# Side-chain replacements in a minibinder against a Chitinophaga DUF4906 protein

The target is a DUF4906 domain-containing protein from Chitinophaga.

Target sequence: MLTIKNYASKLGAVAILLGVTFAACKDDDAPASPTLRSKEFKLIKAISLTDSTQIGTVKLSENLDSSVNLSLTLSKTTKDTAHKVYVIYGVAATPLTDTIFKGNLTGTGASASVDIWKNLKTVTVNGQVRNFRYDSALAISAFAKVRFSAAKDSVIAIGNILKSAK

Starting binder sequence: NDNYANMTAAEQVIYAEELLRLAREKGMSQKIIRELERIIRKLKALPPDARPDADDSVSLIMIAREIAAQ

Every structure and every effect on binding described here is a computed prediction, not a measurement.

## Isoleucine 63 to phenylalanine

Changing isoleucine 63 to phenylalanine in the binder's third helix brings a large predicted loss of binding. Ile63 rests against the target's Ala93, whereas the Phe63 candidate cannot be placed on the target with confidence. Both side chains are hydrophobic, so the likely trouble is shape: a broad, rigid ring may not fit so close to the target's loop. The starting design remains the running best.

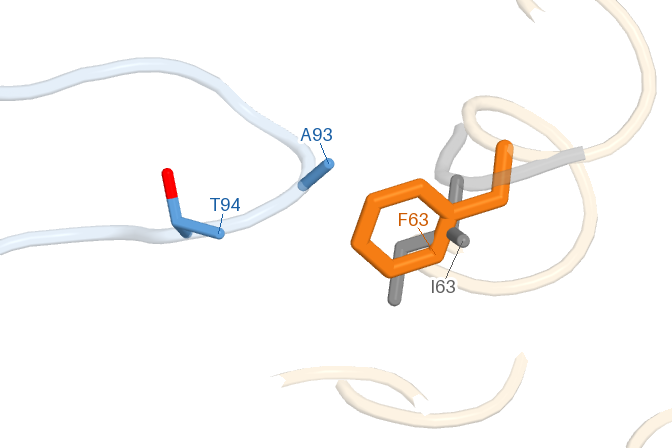
Isoleucine 63 to phenylalanine, with the old side chain in gray, the new one in orange and target residues Ala93 and Thr94 in blue. Only one of the repeated predictions is pictured each time, with dashes for its possible hydrogen bonds; the discussion ignores those that don't recur across predictions.

## Serine 59 to isoleucine

With serine 59 changed to isoleucine, also in the third helix, predicted binding is greatly improved. The small, polar serine only grazes the target's Ala92 and Ala93, while isoleucine reaches Pro95 in the same loop. Alanine and proline offer nonpolar surfaces, and covering more of this patch with hydrocarbon plausibly accounts for the gain. This candidate becomes the running best, and Ile59 is carried forward.

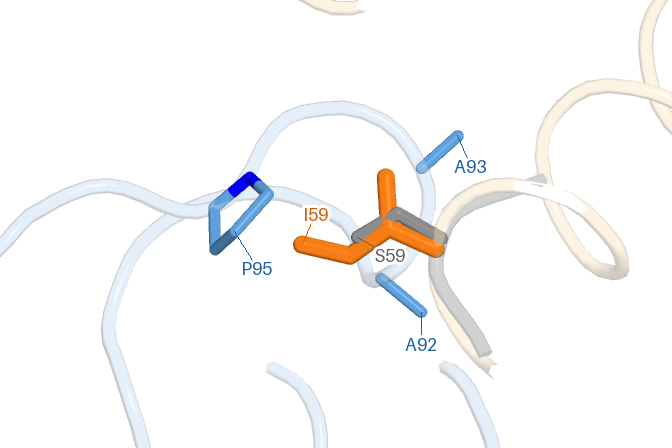
Serine 59 to isoleucine, beside target residues Ala92, Ala93 and Pro95.

## Isoleucine 61 to valine

Shortening isoleucine 61 to valine leaves predicted binding essentially unchanged. From the third helix, Ile61 lies against the target's Ala46, Ile47 and Ser48, whereas valine only brushes Ser48 and Leu49. The binder's Ala64 also loses its contact with target Leu49.

Other binder residues may compensate, since Tyr4 now meets the target's Ala46 and Ile47, and Met7 reaches its Leu49. The running best keeps Ile61.

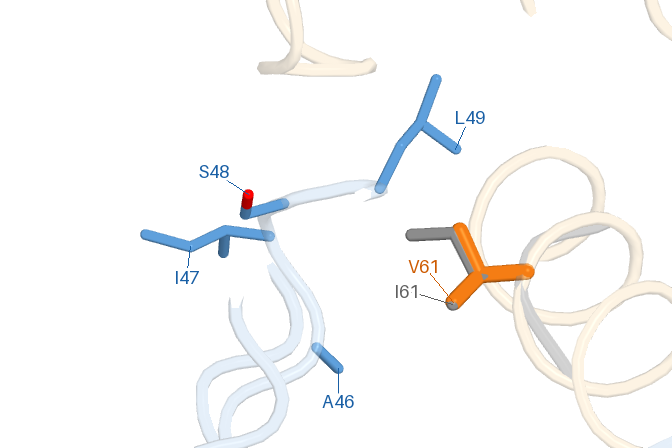
Isoleucine 61 to valine, with target residues Ala46, Ile47, Ser48 and Leu49.

## Tyrosine 4 to valine

The replacement of tyrosine 4 with valine, in the binder's N-terminal loop, is predicted to be tolerated. Valine gives up the tyrosine's contact with target Leu49 but keeps the main-chain hydrogen bond to target Ile47, which suggests that this bond matters more than the ring. Meanwhile, the binder's Arg65 gains contact with Leu49 as Ala64 loses it. With no clear predicted benefit, the replacement is not kept.

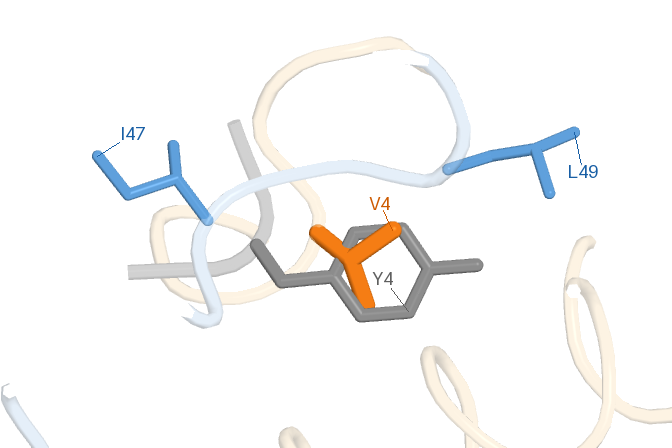
Tyrosine 4 to valine, shown with Ile47 and Leu49 of the target.

## Isoleucine 59 to phenylalanine

The modelled interaction gets much weaker on changing isoleucine 59 to phenylalanine. Ile59 sits against target Pro95, but no reliable bound arrangement emerges for Phe59. Since isoleucine does far better here than either serine or phenylalanine, the site seems to suit a medium-sized aliphatic group, with an aromatic ring probably too bulky. Ile59 stays.

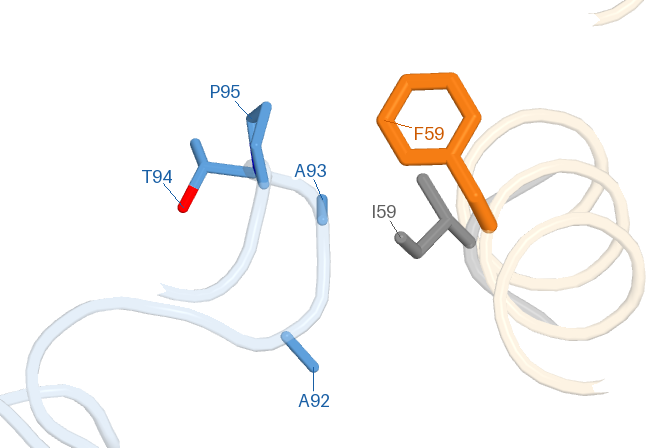
Isoleucine 59 to phenylalanine, next to the target's Ala92, Ala93, Thr94 and Pro95.

## Valine 58 to alanine

Trimming valine 58 to alanine in the third helix gives a predicted gain. Valine touches Val155 and Ile158 of the target, and alanine retains only Val155, so the local contacts do not explain the result.

Elsewhere, binder Asp2 gains a hydrogen bond to target Ser48, binder Tyr15 meets target Leu49, and binder Arg51 forms a salt bridge with target Asp153, although binder Ala64 leaves Leu49. The smaller side chain may let the binder settle differently, and alanine also suits a helix better than valine does. Ala58 joins Ile59 in the running best.

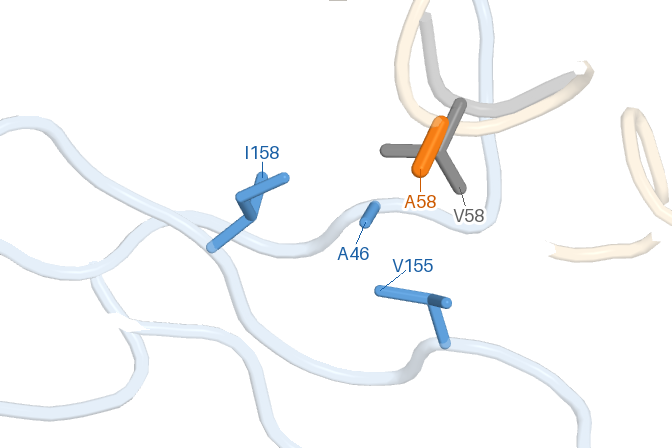
Valine 58 to alanine, with target residues Ala46, Val155 and Ile158.

## Methionine 62 to histidine

Switching methionine 62 to histidine is predicted to be severely damaging. Met62 extends from the third helix into a nonpolar patch formed by the target's Ile44, Ala92, Ala93 and Ile158. With histidine, the binder's position on the target becomes uncertain. A stiff, polar ring is probably a poor substitute for a flexible chain that can mould itself to those residues. The running best retains Met62.

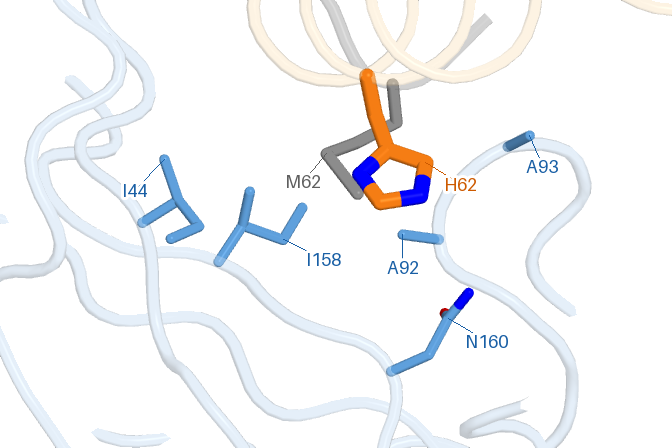
Methionine 62 to histidine, among target residues Ile44, Ala92, Ala93, Ile158 and Asn160.

## Lysine 31 to glutamate

Predicted binding is about the same after changing lysine 31 to glutamate in the second helix. Either residue leans on target Thr94, so this contact appears indifferent to the sign of the charge. At target Ser48, the binder's Asp2 lets go while its Arg65 gains a hydrogen bond to the backbone. The replacement is not carried forward.

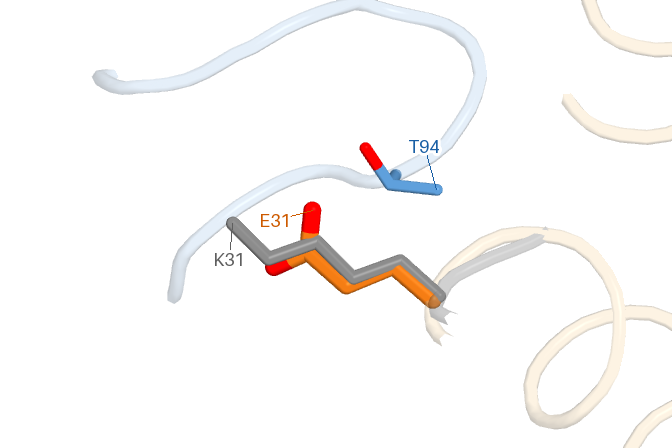
Lysine 31 to glutamate, beside target Thr94.

## Glutamate 66 to glycine

Changing glutamate 66 to glycine, late in the third helix, reduces predicted binding. Glu66 forms a salt bridge with target Lys166 in the running best, whereas glycine makes no lasting contact. Losing the charge pair is one plausible cause. Glycine also tends to loosen helices, and this candidate cannot separate the two effects. Glu66 is kept.

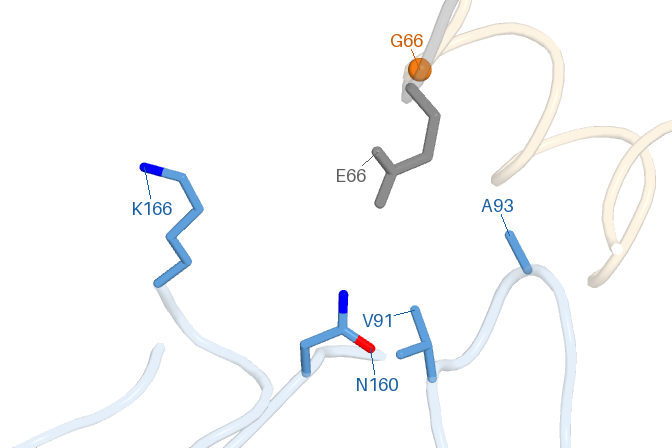
Glutamate 66 to glycine, with the target's Val91, Ala93, Asn160 and Lys166.

## Leucine 60 to alanine

Cutting leucine 60 to alanine in the third helix is predicted to be advantageous. Leucine has no persistent contact with the target, and alanine only skims its Leu49, so the effect is probably indirect.

The binder's Ala5 now lies against target Ile47 and forms a main-chain hydrogen bond with it, and binder Ala64 returns to target Leu49. In exchange, binder Arg51 loses its links to the target's Asp153 and Ser154. Removing bulk may let the N-terminal loop lie more closely along the target. The running best now carries Ala58, Ile59 and Ala60.

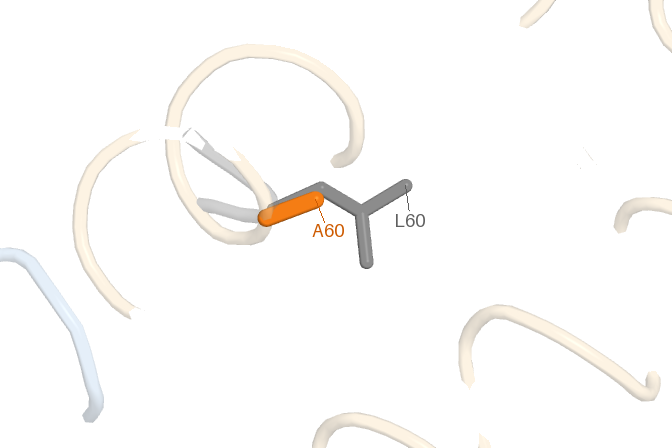
Leucine 60 to alanine, with no target residue near enough to be drawn.

## Tyrosine 4 to aspartate

A large predicted loss follows the change of tyrosine 4 to aspartate. Tyr4 touches target Leu49 and bonds to the backbone of target Ile47, but Asp4 holds on to neither. Its neighbours in the binder suffer too: Ala5 detaches from Ile47, and Asp2 loses its hydrogen bond to target Ser48.

Valine preserves the backbone pairing in an earlier candidate, so a charge beside these nonpolar target residues is a likelier cause than the missing ring. A hydrogen bond regained between binder Arg51 and target Ser154 does not offset the loss, and Tyr4 stays.

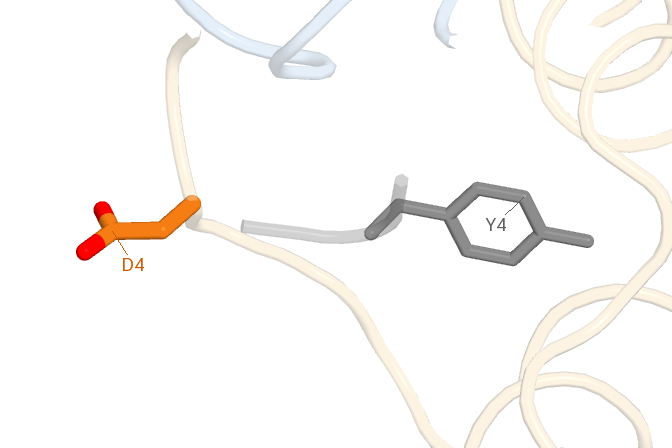
Tyrosine 4 to aspartate, with the old binder superimposed on the new pose and no target residue close enough to show.

## Methionine 62 to phenylalanine

Taking methionine 62 to phenylalanine makes the modelled interaction weaker. The ring keeps methionine's contacts with the target's Ile44, Ala92 and Ala93, but meets polar Asn160 instead of Ile158. Binder Asp2 also loses its hydrogen bond to target Ser48. The predicted loss is milder than with histidine, suggesting that nonpolar character helps here but a flexible chain fits better than either ring. Met62 remains in place.

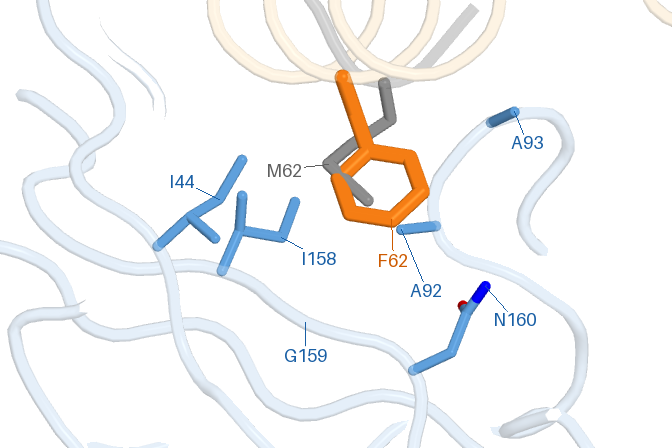
Methionine 62 to phenylalanine, with target residues Ile44, Ala92, Ala93, Ile158, Gly159 and Asn160.

## Asparagine 3 to arginine

Changing asparagine 3 to arginine makes no appreciable difference to predicted binding. From the N-terminal loop, both residues make only glancing contact with target Ile47, so the added length and charge apparently find no partner. Binder Arg51 gains a hydrogen bond to target Ser154, while binder Asp2 loses its bond to target Ser48. The running best keeps Asn3.

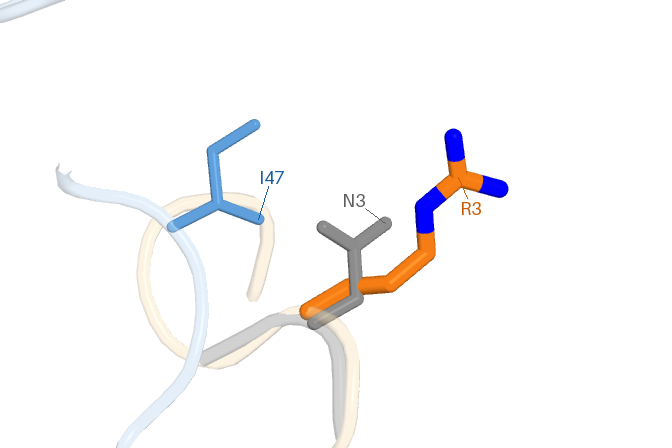
Asparagine 3 to arginine, near Ile47 of the target.

## Tyrosine 4 to arginine

Predicted binding is sharply reduced by changing tyrosine 4 to arginine. The long side chain still reaches target Leu49, but the main-chain hydrogen bond to target Ile47 disappears. Binder Ala5 also comes away from Ile47, and binder Met62 loses target Ile44.

Both charged replacements at position 4 thus break the backbone pairing, while neutral valine keeps it. Touching Leu49 seems to count for much less than holding the loop in register. Tyr4 is retained.

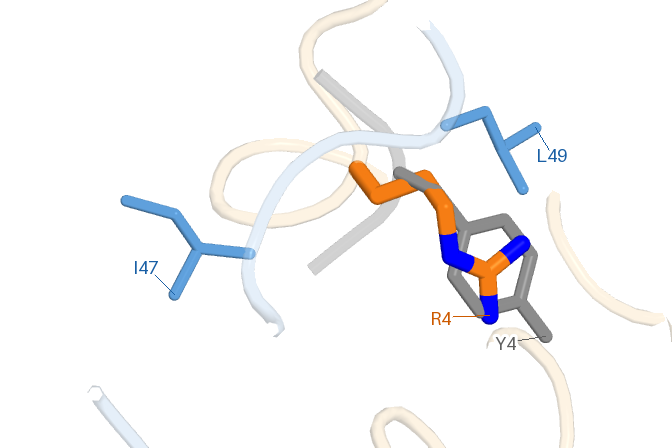
Tyrosine 4 to arginine, alongside target residues Ile47 and Leu49.

## Alanine 68 to glutamate

Near the end of the third helix, alanine 68 to glutamate is predicted to be tolerated. Neither residue engages the target consistently, which probably explains why the extra charge matters so little. A new backbone hydrogen bond between binder Asp2 and target Ser48 brings no evident advantage, and the running best stays as it is.

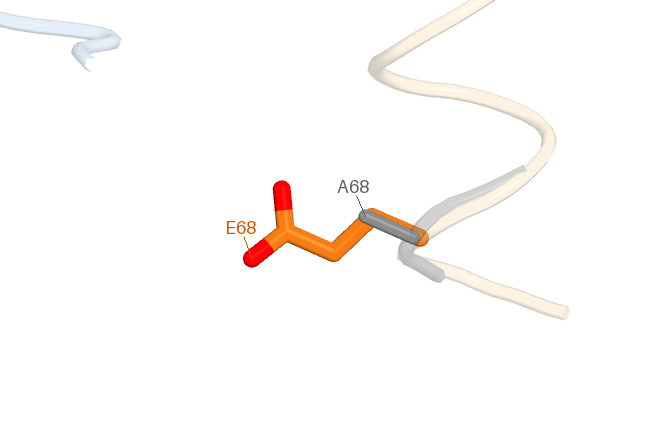
Alanine 68 to glutamate, with no target residue within drawing range.

## Arginine 65 to lysine

The modelled interaction holds steady on changing arginine 65 to lysine in the third helix. Arg65 donates a hydrogen bond to the backbone of target Leu49 and rests on target Ser52. Lysine touches the target's Ile44 and hydrogen-bonds to its Ser52 and to the backbone of Ser48, Leu49 and Asp51.

Either long, positively charged donor seems to suit this loop, and the richer network does not translate into a predicted gain. Arg65 is kept.

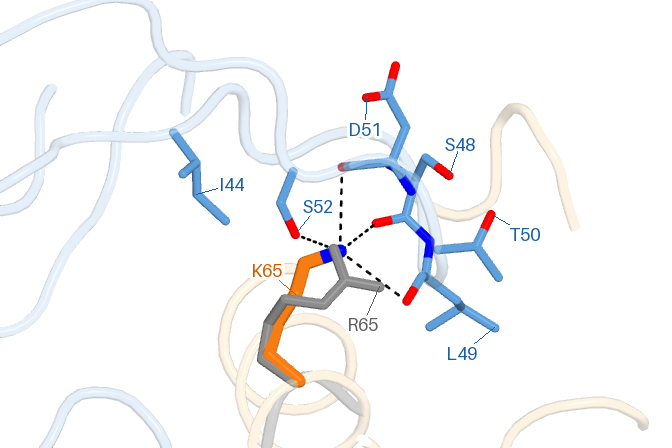
Arginine 65 to lysine, with the target's Ile44, Ser48, Leu49, Thr50, Asp51 and Ser52.

## Lysine 31 to serine

Shortening lysine 31 to serine leaves predicted binding effectively unchanged. Serine still touches target Thr94, as lysine and glutamate do, so neither length nor charge appears important among these polar residues. Hydrogen bonds appear between binder Asp2 and target Ser48 and between binder Arg51 and target Ser154, without a clear benefit. The replacement is not adopted.

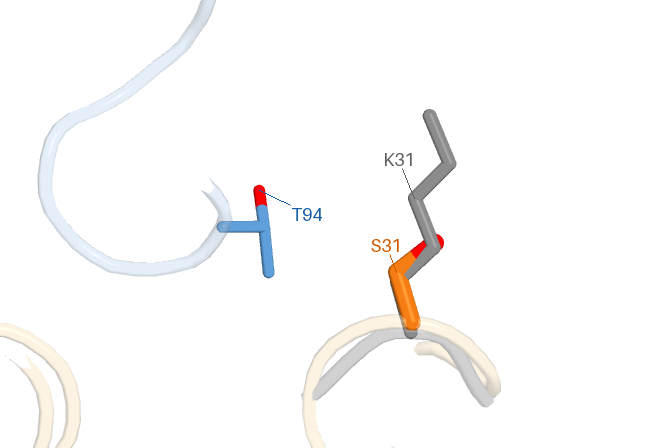
Lysine 31 to serine, next to target Thr94.

## The overall best design

The best design combines valine 58 to alanine, serine 59 to isoleucine and leucine 60 to alanine. Its predicted binding is greatly improved over the start, and its interface is modelled with confidence.

Final binder sequence: NDNYANMTAAEQVIYAEELLRLAREKGMSQKIIRELERIIRKLKALPPDARPDADDSAIAIMIAREIAAQ

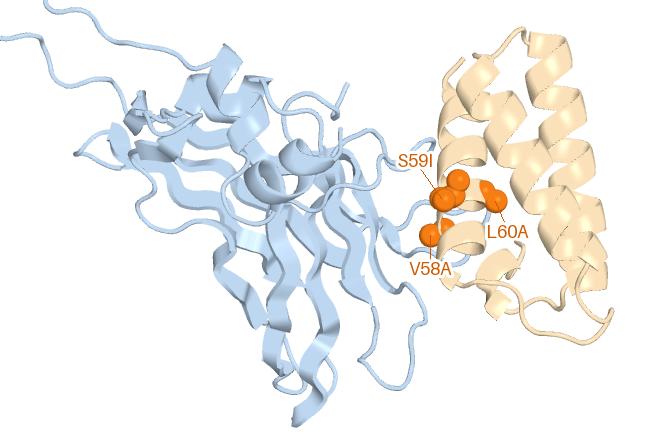
The whole final complex, with the target in pale blue, the binder in pale orange and the side chains that differ from the start as orange spheres.

## What this target wants from a binder

The predictions favor a third helix that presents nonpolar, non-aromatic side chains. Binder Ile59 covers the target's Ala93 and Pro95, binder Ile63 also meets Ala93, and binder Met62 spans the target's Ile44, Ala92, Ala93 and Ile158. Beside them, small alanines are favored at binder positions 58 and 60, probably because they allow a better overall fit. Position 61 accepts isoleucine or valine.

The other apparent anchor is the backbone pairing of binder residues 4 and 5 with target Ile47. At position 4, the predictions favor an uncharged side chain such as tyrosine or valine.

Around these anchors, binder position 65 takes arginine or lysine. Glutamate is favored over glycine at 66, although its salt bridge is not among the final design's contacts. Binder Asp55 pairs with the target's Lys145 and Arg147 in both the starting and final models, but no candidate tests its contribution. Binder positions 3, 31 and 68 tolerate the polar replacements tried.

The predictions argue against phenylalanine at binder positions 59, 62 and 63, serine at 59, histidine at 62, glycine at 66, and a charge of either sign at position 4.